# The Interface of a 76-Residue Minibinder on a BppU N-Terminal Domain

## The site and the starting design

A phenylalanine on a surface loop is the most distinctive residue of this site: several binder side chains converge on it. Around it lie nonpolar strand residues, a lysine and a glutamate on neighboring strands, and a pair of adjacent aspartates. The target is a BppU N-terminal domain-containing protein from a bacterium, and the binder is a small bundle of four helices.

Target sequence: MTITEKQLGQARENSTNAVSVYSPGASTNTIIKTIVLCNTSGASATYRLFCDDNGTTYTEVTALAWDVVLPADSVVQIDGFITMNDATGNFAYRSSVANAITITLFGAEIT

Starting binder sequence: GYEERKREFFRLLREFLRDLRQLERFIEEVKREGITEDEMFDLLLDFQAEQLGPGFRKNRDRRRRQFDKVLLPYWQ

Predicted structure:
């Protein structure tokens, strides 16, 4: 068993659509421990977070956060314990303002 | 009671989140506090709901499957 702590994924989406930020590799168990969201635009925005453990469904059904306000030039750090164990699964986010919010995921991959 | 075990579990979990390589030690400490596997799952769900919002509880079956695959091997 090997446990590797690392940055799991990062994105700054130039759209208001939900996009995948991280999917586990084959035969990989993942613990997402920290989510950092930074609004680098001069405008207030909202974010949604999704974890679909076996697909790409980014709706209320898989939502972890829904339209949470992140003020202009602000950052939030969310400490969690979100597990993923399927290569078809996706952790995703969306911003209400294109090119506004950078998301960074930190955690561990267990192989 | 439940509130005391919840307080201790959250303390242990925050320590574990500082170094995820301590997974087996974390599980041993949780067991030493008298926390059962089922209670640990409920406490994890509570922790995540406090960080992310109450909607996290709505996907309980999905979260339990993930818990079983990732953590259950270390509970044995």
């Amino acid at each position: 068993m090997t446990i590797t702590e690392k940055q799991l994924g990062q994105a700054r989406e130039n759209s208001t659509n939900a996009v995948s930020v991280y999917s586990p590799g084959a035969s990989t168990n993942t613990i997402i421990k920290t989510i950092v969201l930074c609004n680098t635009s001069g405008a207030s925005a909202t974010y949604r977070l999704f974890c679909d453990d076996n697909g790409t469904t980014y709706t209320e059904v898989t939502a972890l956060a829904w339209d949470v306000v992140l003020p202009a030039d602000s950052v939030v750090q969310i400490d969690g314990f979100i597990t993923m164990n399927d290569a078809t699964g996706n952790f995703a986010y969306r911003s209400s303002v294109a090119n506004a919010i950078t998301i960074t995921l930190f955690g561990a991959e267990i192989t | 009671g439940y509130e005391e075990r919840k307080r201790e579990f959250f303390r242990l979990l925050r320590e574990f989140l500082r170094d995820l390589r301590q997974l087996e030690r974390f599980i041993e400490e949780v067991k030493r506090e008298g926390i059962t596997e089922d209670e640990m799952f409920d406490l994890l769900l509570d922790f995540q709901a406090e960080q992310l919002g109450p909607g996290f509880r709505k996907n309980r079956d999905r979260r339990r499957r993930q818990f079983d695959k990732v953590l259950l091997p270390y509970w044995q």

The phenylalanine is the target's F81. In the starting design, binder residues L13, F16, L44, Q48 and L71 all pack against it. Binder L20, in the loop after helix 1, covers the target's E5, I31, K33, G107 and A108, while binder R62 and R65 on helix 4 form salt bridges with the aspartates, D52 and D53. Everything described here, structures and outcomes alike, is computed from predicted models of the interface, not measured.

Each step below is compared with the best design so far, which at first is the starting design.

## Helix 3 and the outer face

The first step combines L52I, on helix 3, with N59W, in the loop before helix 4. The modelled interface holds level, and neither swap is kept. L52 packs on the target's I78; I52 reaches I78, L64 and I82. N59 hydrogen-bonds to the backbone of V61, and W59 does so to E60 and V61 while also packing on V61. The added contacts bring no net gain, perhaps because the original side chains already suit these spots.

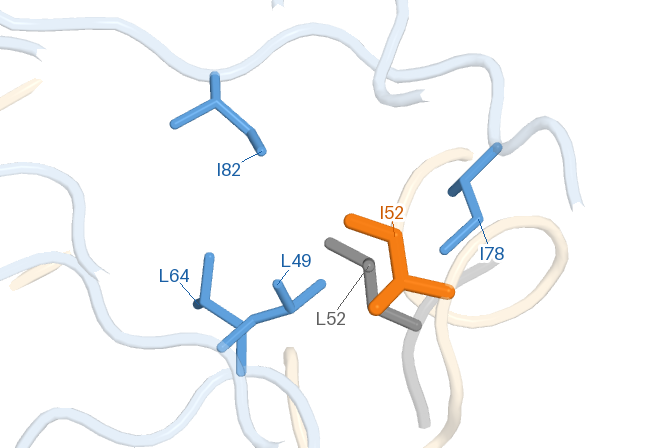
L52I in close-up, with the old side chain gray, the new one orange and the target's L49, L64, I78 and I82 blue. Each close-up shows one of several predicted models, with close polar atoms joined by dashes; the text follows the consensus of the predictions, so the two can differ.

The next step puts a charge at the same helix 3 position: L52D. Again the modelled interface is essentially unchanged, and L52 stays. D52 still packs on the target's I78. Elsewhere, binder F67 gains a backbone hydrogen bond to T83, while binder F47 loses its packing on G80. An acidic side chain gains little from a nonpolar neighbor, so the gain at F67 may offset a poorer match here.

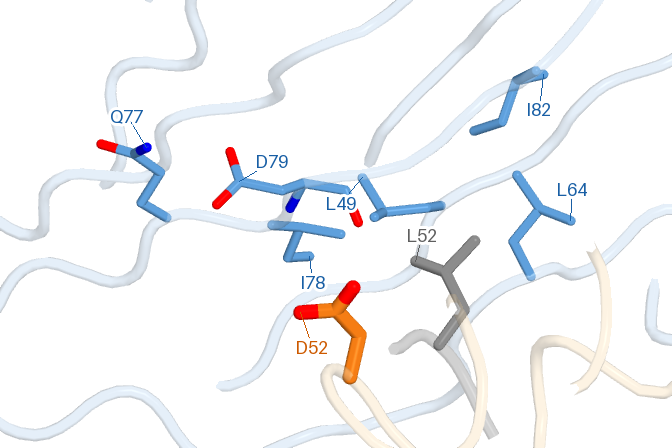
L52D in close-up, with the target's L49, L64, Q77, I78, D79 and I82.

E33F, on helix 2, follows. It leaves the modelled interface where it was, and the best design so far keeps E33. Neither the glutamate nor the phenylalanine makes a steady contact with the target, which fits the flat result: a change of charge and size matters little to an interface it doesn't reach.

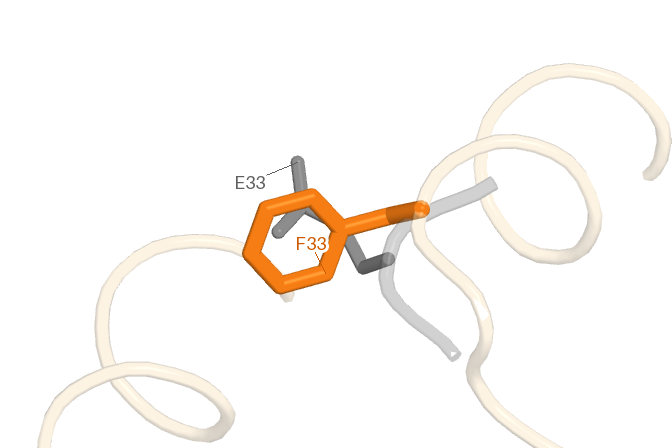
E33F in close-up, with no target residue close enough to be drawn.

## Helix 1 and the loop that follows it

This step pairs L17I, on helix 1, with M40F, on helix 3. The modelled interface improves, and both swaps are carried forward. Residue 17 keeps its backbone hydrogen bond to the target's K33, and its new side chain packs on K33 and F81. F40, like M40, has no steady target contact, so any effect it has would be indirect. Binder Q66 also gains a hydrogen bond to D53. The two swaps are untested apart, so neither can claim the gain.

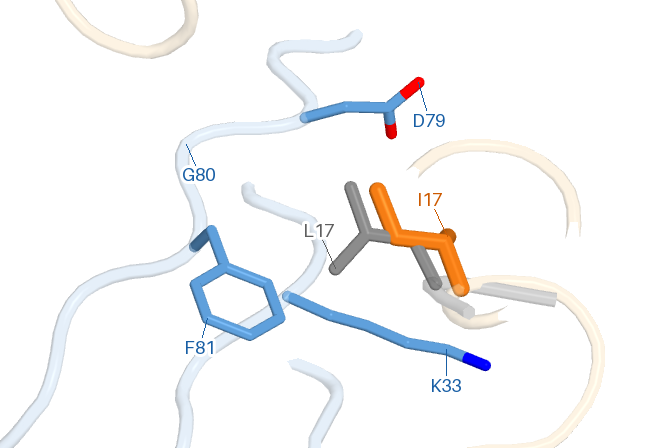
L17I in close-up, with the target's K33, D79, G80 and F81.

L20F, in the loop after helix 1, now comes with F47I, on helix 3. The modelled interface deteriorates sharply, and both swaps are dropped. L20 had covered E5, I31, K33, G107 and A108 on the target, and F47 had packed on D79. With both changed, the model no longer places the binder reliably, so the new contacts can't be read. The larger phenylalanine may crowd the place leucine filled, but the loss could equally come from F47I.

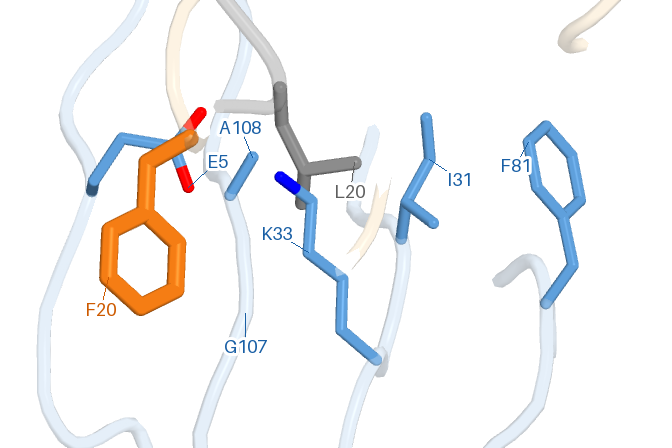
L20F in close-up, with the target's E5, I31, K33, F81, G107 and A108.

Two arginines change together in R21Y, in the same loop, and R65Y, on helix 4. The modelled interface shows no meaningful change, and both arginines remain. R21 loses its packing on the target's I3, and R65 loses a marginal contact with D53. Meanwhile binder F16 gains a backbone hydrogen bond to K33 and packs on it, as I17 gives up its own bond to K33 and its packing on F81. These gains and losses plausibly cancel.

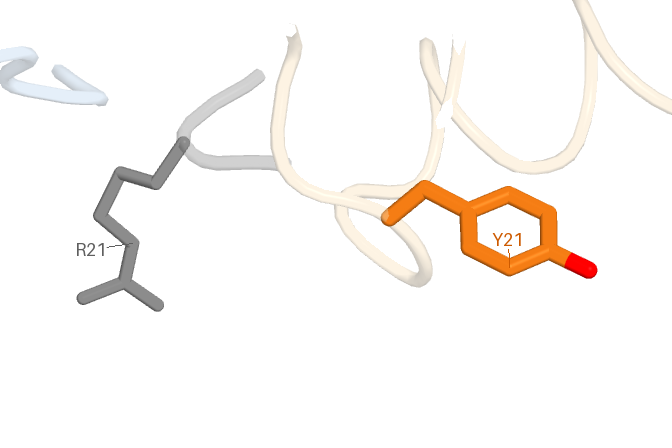
R21Y in close-up, the old binder laid onto the new pose, with no target residue close enough to be drawn.

The next pair is L20M, in the loop, and L71I, on helix 4. The modelled interface improves, and both swaps join the best design so far. M20 keeps all the packing of L20 on E5, I31, K33, G107 and A108 and adds a backbone hydrogen bond to E5. I71 packs on F81 just as L71 did. Binder Q66 and F67 each gain a backbone hydrogen bond to T83. Methionine's slim, flexible side chain may suit this mixed surface, though L71I could share the credit.

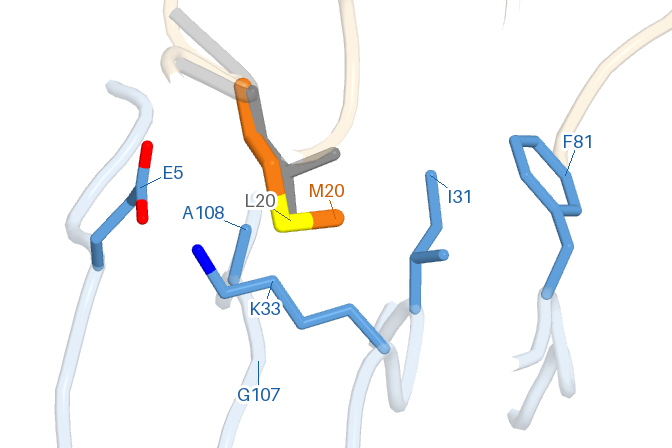
L20M in close-up, with the target's E5, I31, K33, F81, G107 and A108.

F16N swaps an aromatic side chain on helix 1 for a small polar one. The modelled interface comes out about even, and F16 is retained. F16 packs on the target's F81, while N16 has no steady contact. Binder R14, however, gains a salt bridge with D79, and I17 packs on F81 again, which may make up for the lost aromatic contact.

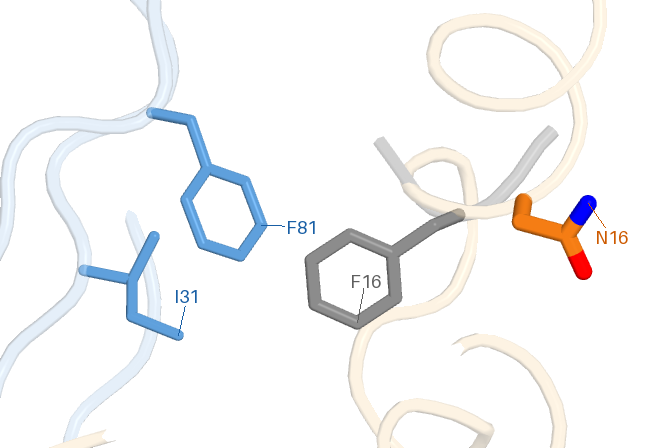
F16N in close-up, with the target's I31 and F81.

## The F81 loop and the aspartate pair

Q48R, on helix 3, is combined with R62I, on helix 4. The modelled interface deteriorates, and neither swap is kept. Q48 packs on the target's G80 and F81 and hydrogen-bonds to the backbone of F81; R48 packs on G80 and I82 without that bond. R62 forms salt bridges with D52 and D53, whereas I62 only packs on D53. Losing a positive charge beside two aspartates is a likely cost, but the change at 48 may contribute.

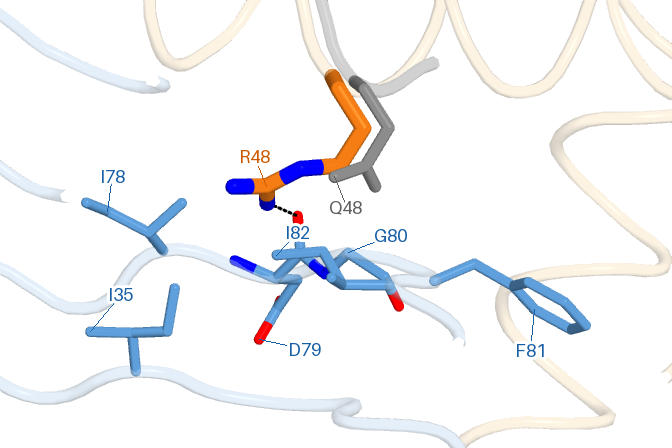
Q48R in close-up, with the target's I35, I78, D79, G80, F81 and I82.

F26M, on helix 2, and K69R, on helix 4, are tried together. The modelled interface deteriorates, so F26 and K69 stay. The contacts point the other way: M26 packs on F81, which F26 only grazes, and R69 adds a hydrogen bond to the target's N85 while keeping its packing there. Nothing in the contacts explains the loss.

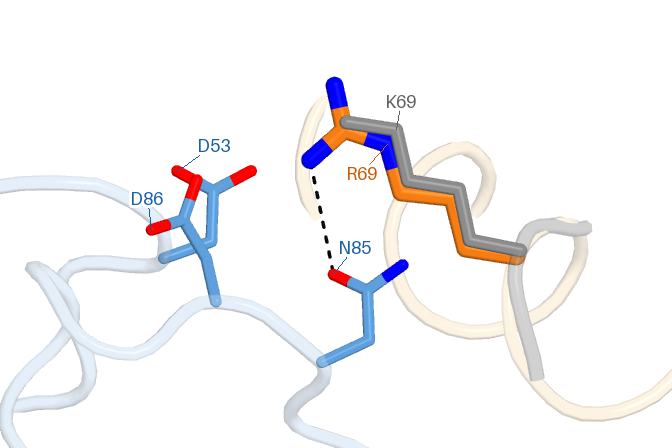
K69R in close-up, with the target's D53, N85 and D86.

Positions 48 and 62 change again, as Q48V with R62K. The modelled interface is worse once more, and the best design so far stands. V48 packs on G80, F81 and I82 but can't make the side-chain hydrogen bond of Q48 to the backbone of F81. K62 keeps its charge and its salt bridge with D53, but loses the one with D52. Either loss could matter, and the pair doesn't separate them.

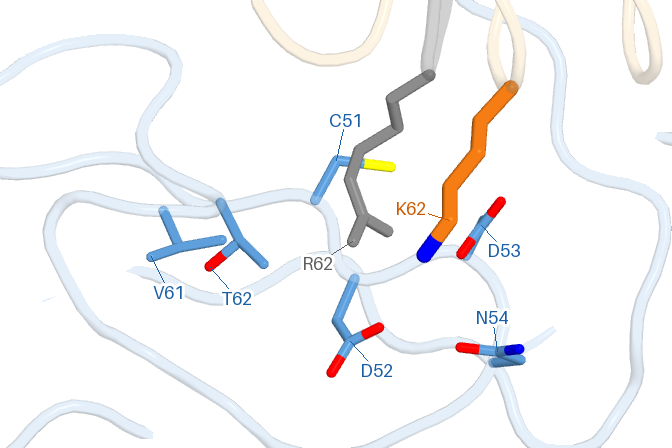
R62K in close-up, with the target's C51, D52, D53, N54, V61 and T62.

R65E and V70A, both on helix 4, are made together. The modelled interface deteriorates badly, and both are rejected. E65 sets a negative charge near the target's D53, where R65 had a slight contact. A70 still packs on T83 but loses N29 and I31, which V70 had covered. Charge repulsion and a smaller nonpolar side chain are both plausible causes.

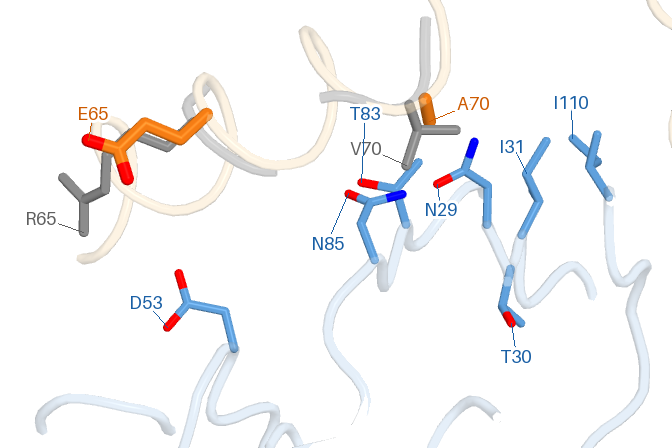
V70A and R65E in close-up, with the target's N29, T30, I31, D53, T83, N85 and I110.

## The strand residues E5 and K33

M20F brings phenylalanine back to the loop, this time alone. The modelled interface deteriorates, and M20 remains. F20 still packs on the target's E5 but loses the backbone hydrogen bond to it, along with the packing on I31, K33, G107 and A108. Binder F16 picks up contacts with I31 and K33, evidently not enough to compensate. The rigid, bulky ring probably fits this surface less well than methionine.

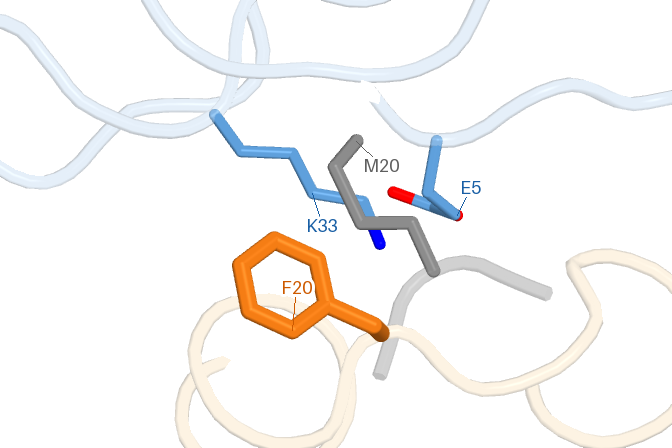
M20F in close-up, the old binder laid onto the new pose, with the target's E5 and K33.

I17L restores the leucine of the starting design on helix 1. The modelled interface improves, and L17 is carried forward. Its own contacts look the same: a backbone hydrogen bond to the target's K33, and packing on K33. The one listed gain is binder Q51 packing on D79, so the contacts explain the improvement only in part. It also leaves open how much L17I contributed to the earlier gain it shared with M40F.

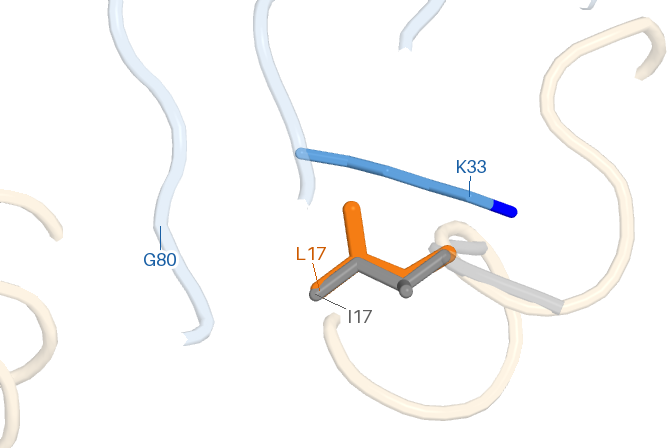
I17L in close-up, with the target's K33 and G80.

## The loop before helix 4, and the D79 edge

K58L lies in the loop leading to helix 4. The modelled interface improves, and L58 enters the best design so far. K58 has no steady contact; L58 lightly touches the target's A63, where a nonpolar side chain is a better match than a charged one. Binder Q48 and Q51 now hydrogen-bond to the backbone of D79, and G55 forms a backbone-to-backbone bond with W66. Some packing is lost in exchange, including F56 on L64.

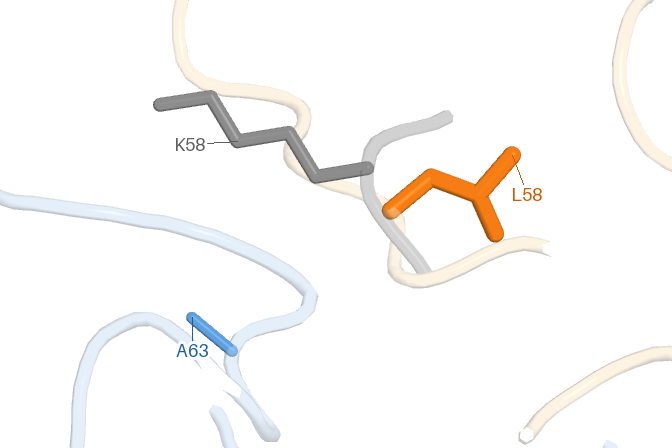
K58L in close-up, with the target's A63.

Q48E changes helix 3 position 48 on its own. The modelled interface neither gains nor loses appreciably, and Q48 is kept. Q48 hydrogen-bonds to the backbone of D79 and packs on I82; E48 instead bonds to the backbone of F81 and packs on G80. One polar contact replaces another, which may be why the balance holds, even though binder R63 loses its hydrogen bond to the backbone of T83.

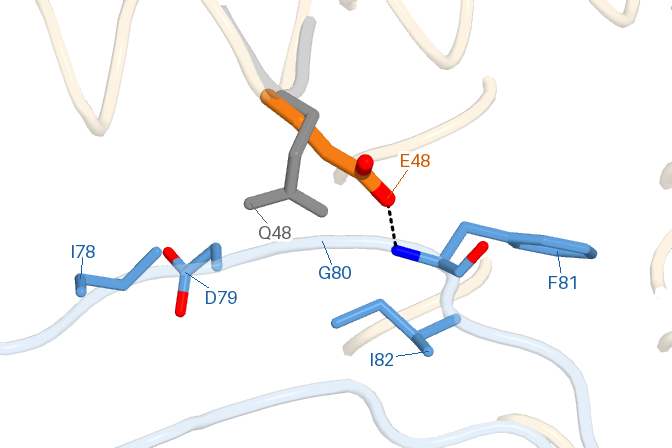
Q48E in close-up, with the target's I78, D79, G80, F81 and I82.

R57K is a conservative swap in the loop before helix 4. The modelled interface deteriorates, and R57 stays. K57 keeps every listed contact: packing on the target's A63, L64 and W66, and the backbone-to-backbone hydrogen bond with L64. The only recorded loss is the bond from Q48 to the backbone of D79, so the local contacts don't account for the result.

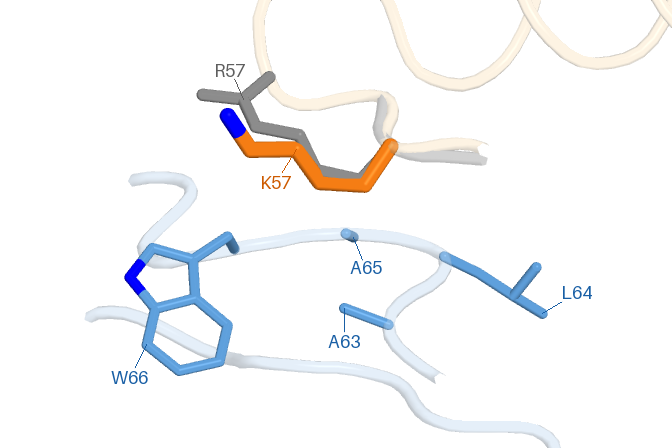
R57K in close-up, with the target's A63, L64, A65 and W66.

R14Q removes a positive charge from helix 1. The modelled interface deteriorates, and R14 is retained. R14 forms a salt bridge with the target's D79, while Q14 makes no steady contact. Losing that charge pairing is the likely reason.

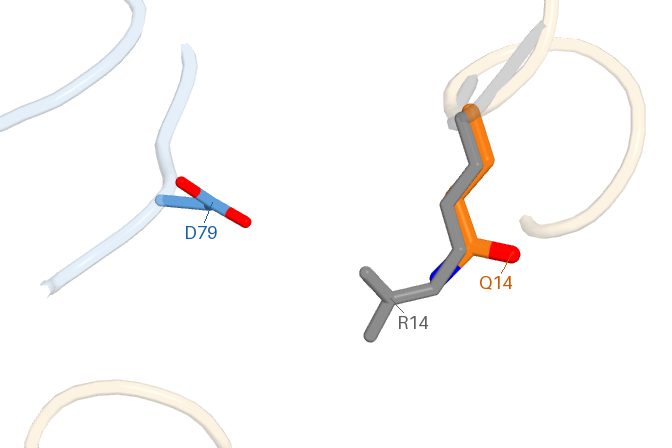
R14Q in close-up, with the target's D79.

L23P places a proline on helix 2, just after the loop. The modelled interface deteriorates greatly, and L23 stays. P23 still packs on the target's I3, but its neighbors lose contacts: M20 with G107, R21 with I3, and E24 with M1. Proline restricts the backbone, so it probably disturbs the fit of this whole stretch.

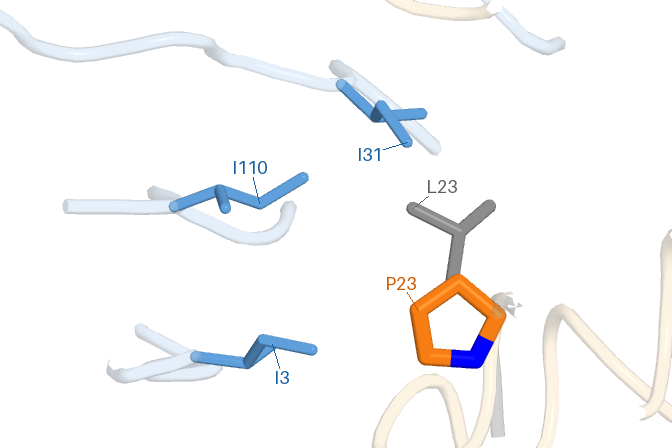
L23P in close-up, with the target's I3, I31 and I110.

## The best design overall

The best design is the one that carries K58L. It differs from the start by L20M, M40F, K58L and L71I, with L17 back in place, and its modelled interface is far better than the starting one.

Final binder sequence: GYEERKREFFRLLREFLRDMRQLERFIEEVKREGITEDEFFDLLLDFQAEQLGPGFRLNRDRRRRQFDKVILPYWQ

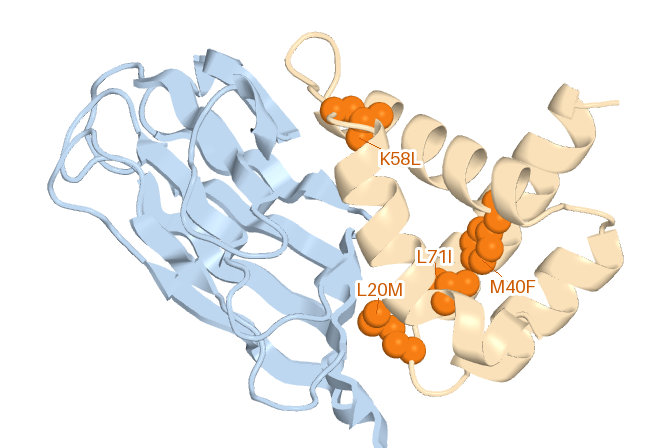
The whole final complex, with the target pale blue, the binder pale orange and the side chains that differ from the start as orange spheres.

## What this target wants from a binder

Around F81, the predictions favor nonpolar side chains at binder positions 13, 44 and 71, though 13 and 44 are never varied and L71I is tested only alongside L20M. Position 16 is more forgiving, since asparagine costs little there. Position 52 also tolerates change.

Over E5, I31 and K33, position 20 wants a slim, flexible nonpolar side chain. Methionine is the best supported, and phenylalanine is worse even when tested alone. At position 17, leucine is favored over isoleucine in the later design. Proline is best avoided at position 23.

Near the acidic residues, the predictions favor arginine at 14, facing D79, and at 62, facing D52 and D53, although 62 is only ever changed together with 48. A negative charge at 65 looks risky, though it is tested only alongside V70A. Position 48 accepts glutamine or glutamate, both able to hydrogen-bond to the target's backbone; arginine and valine fare worse, but only in pairs.

Beside A63, leucine at 58 is favored over lysine, and arginine at 57 over lysine for reasons the contacts don't show. More contacts alone are no guarantee of a better predicted interface.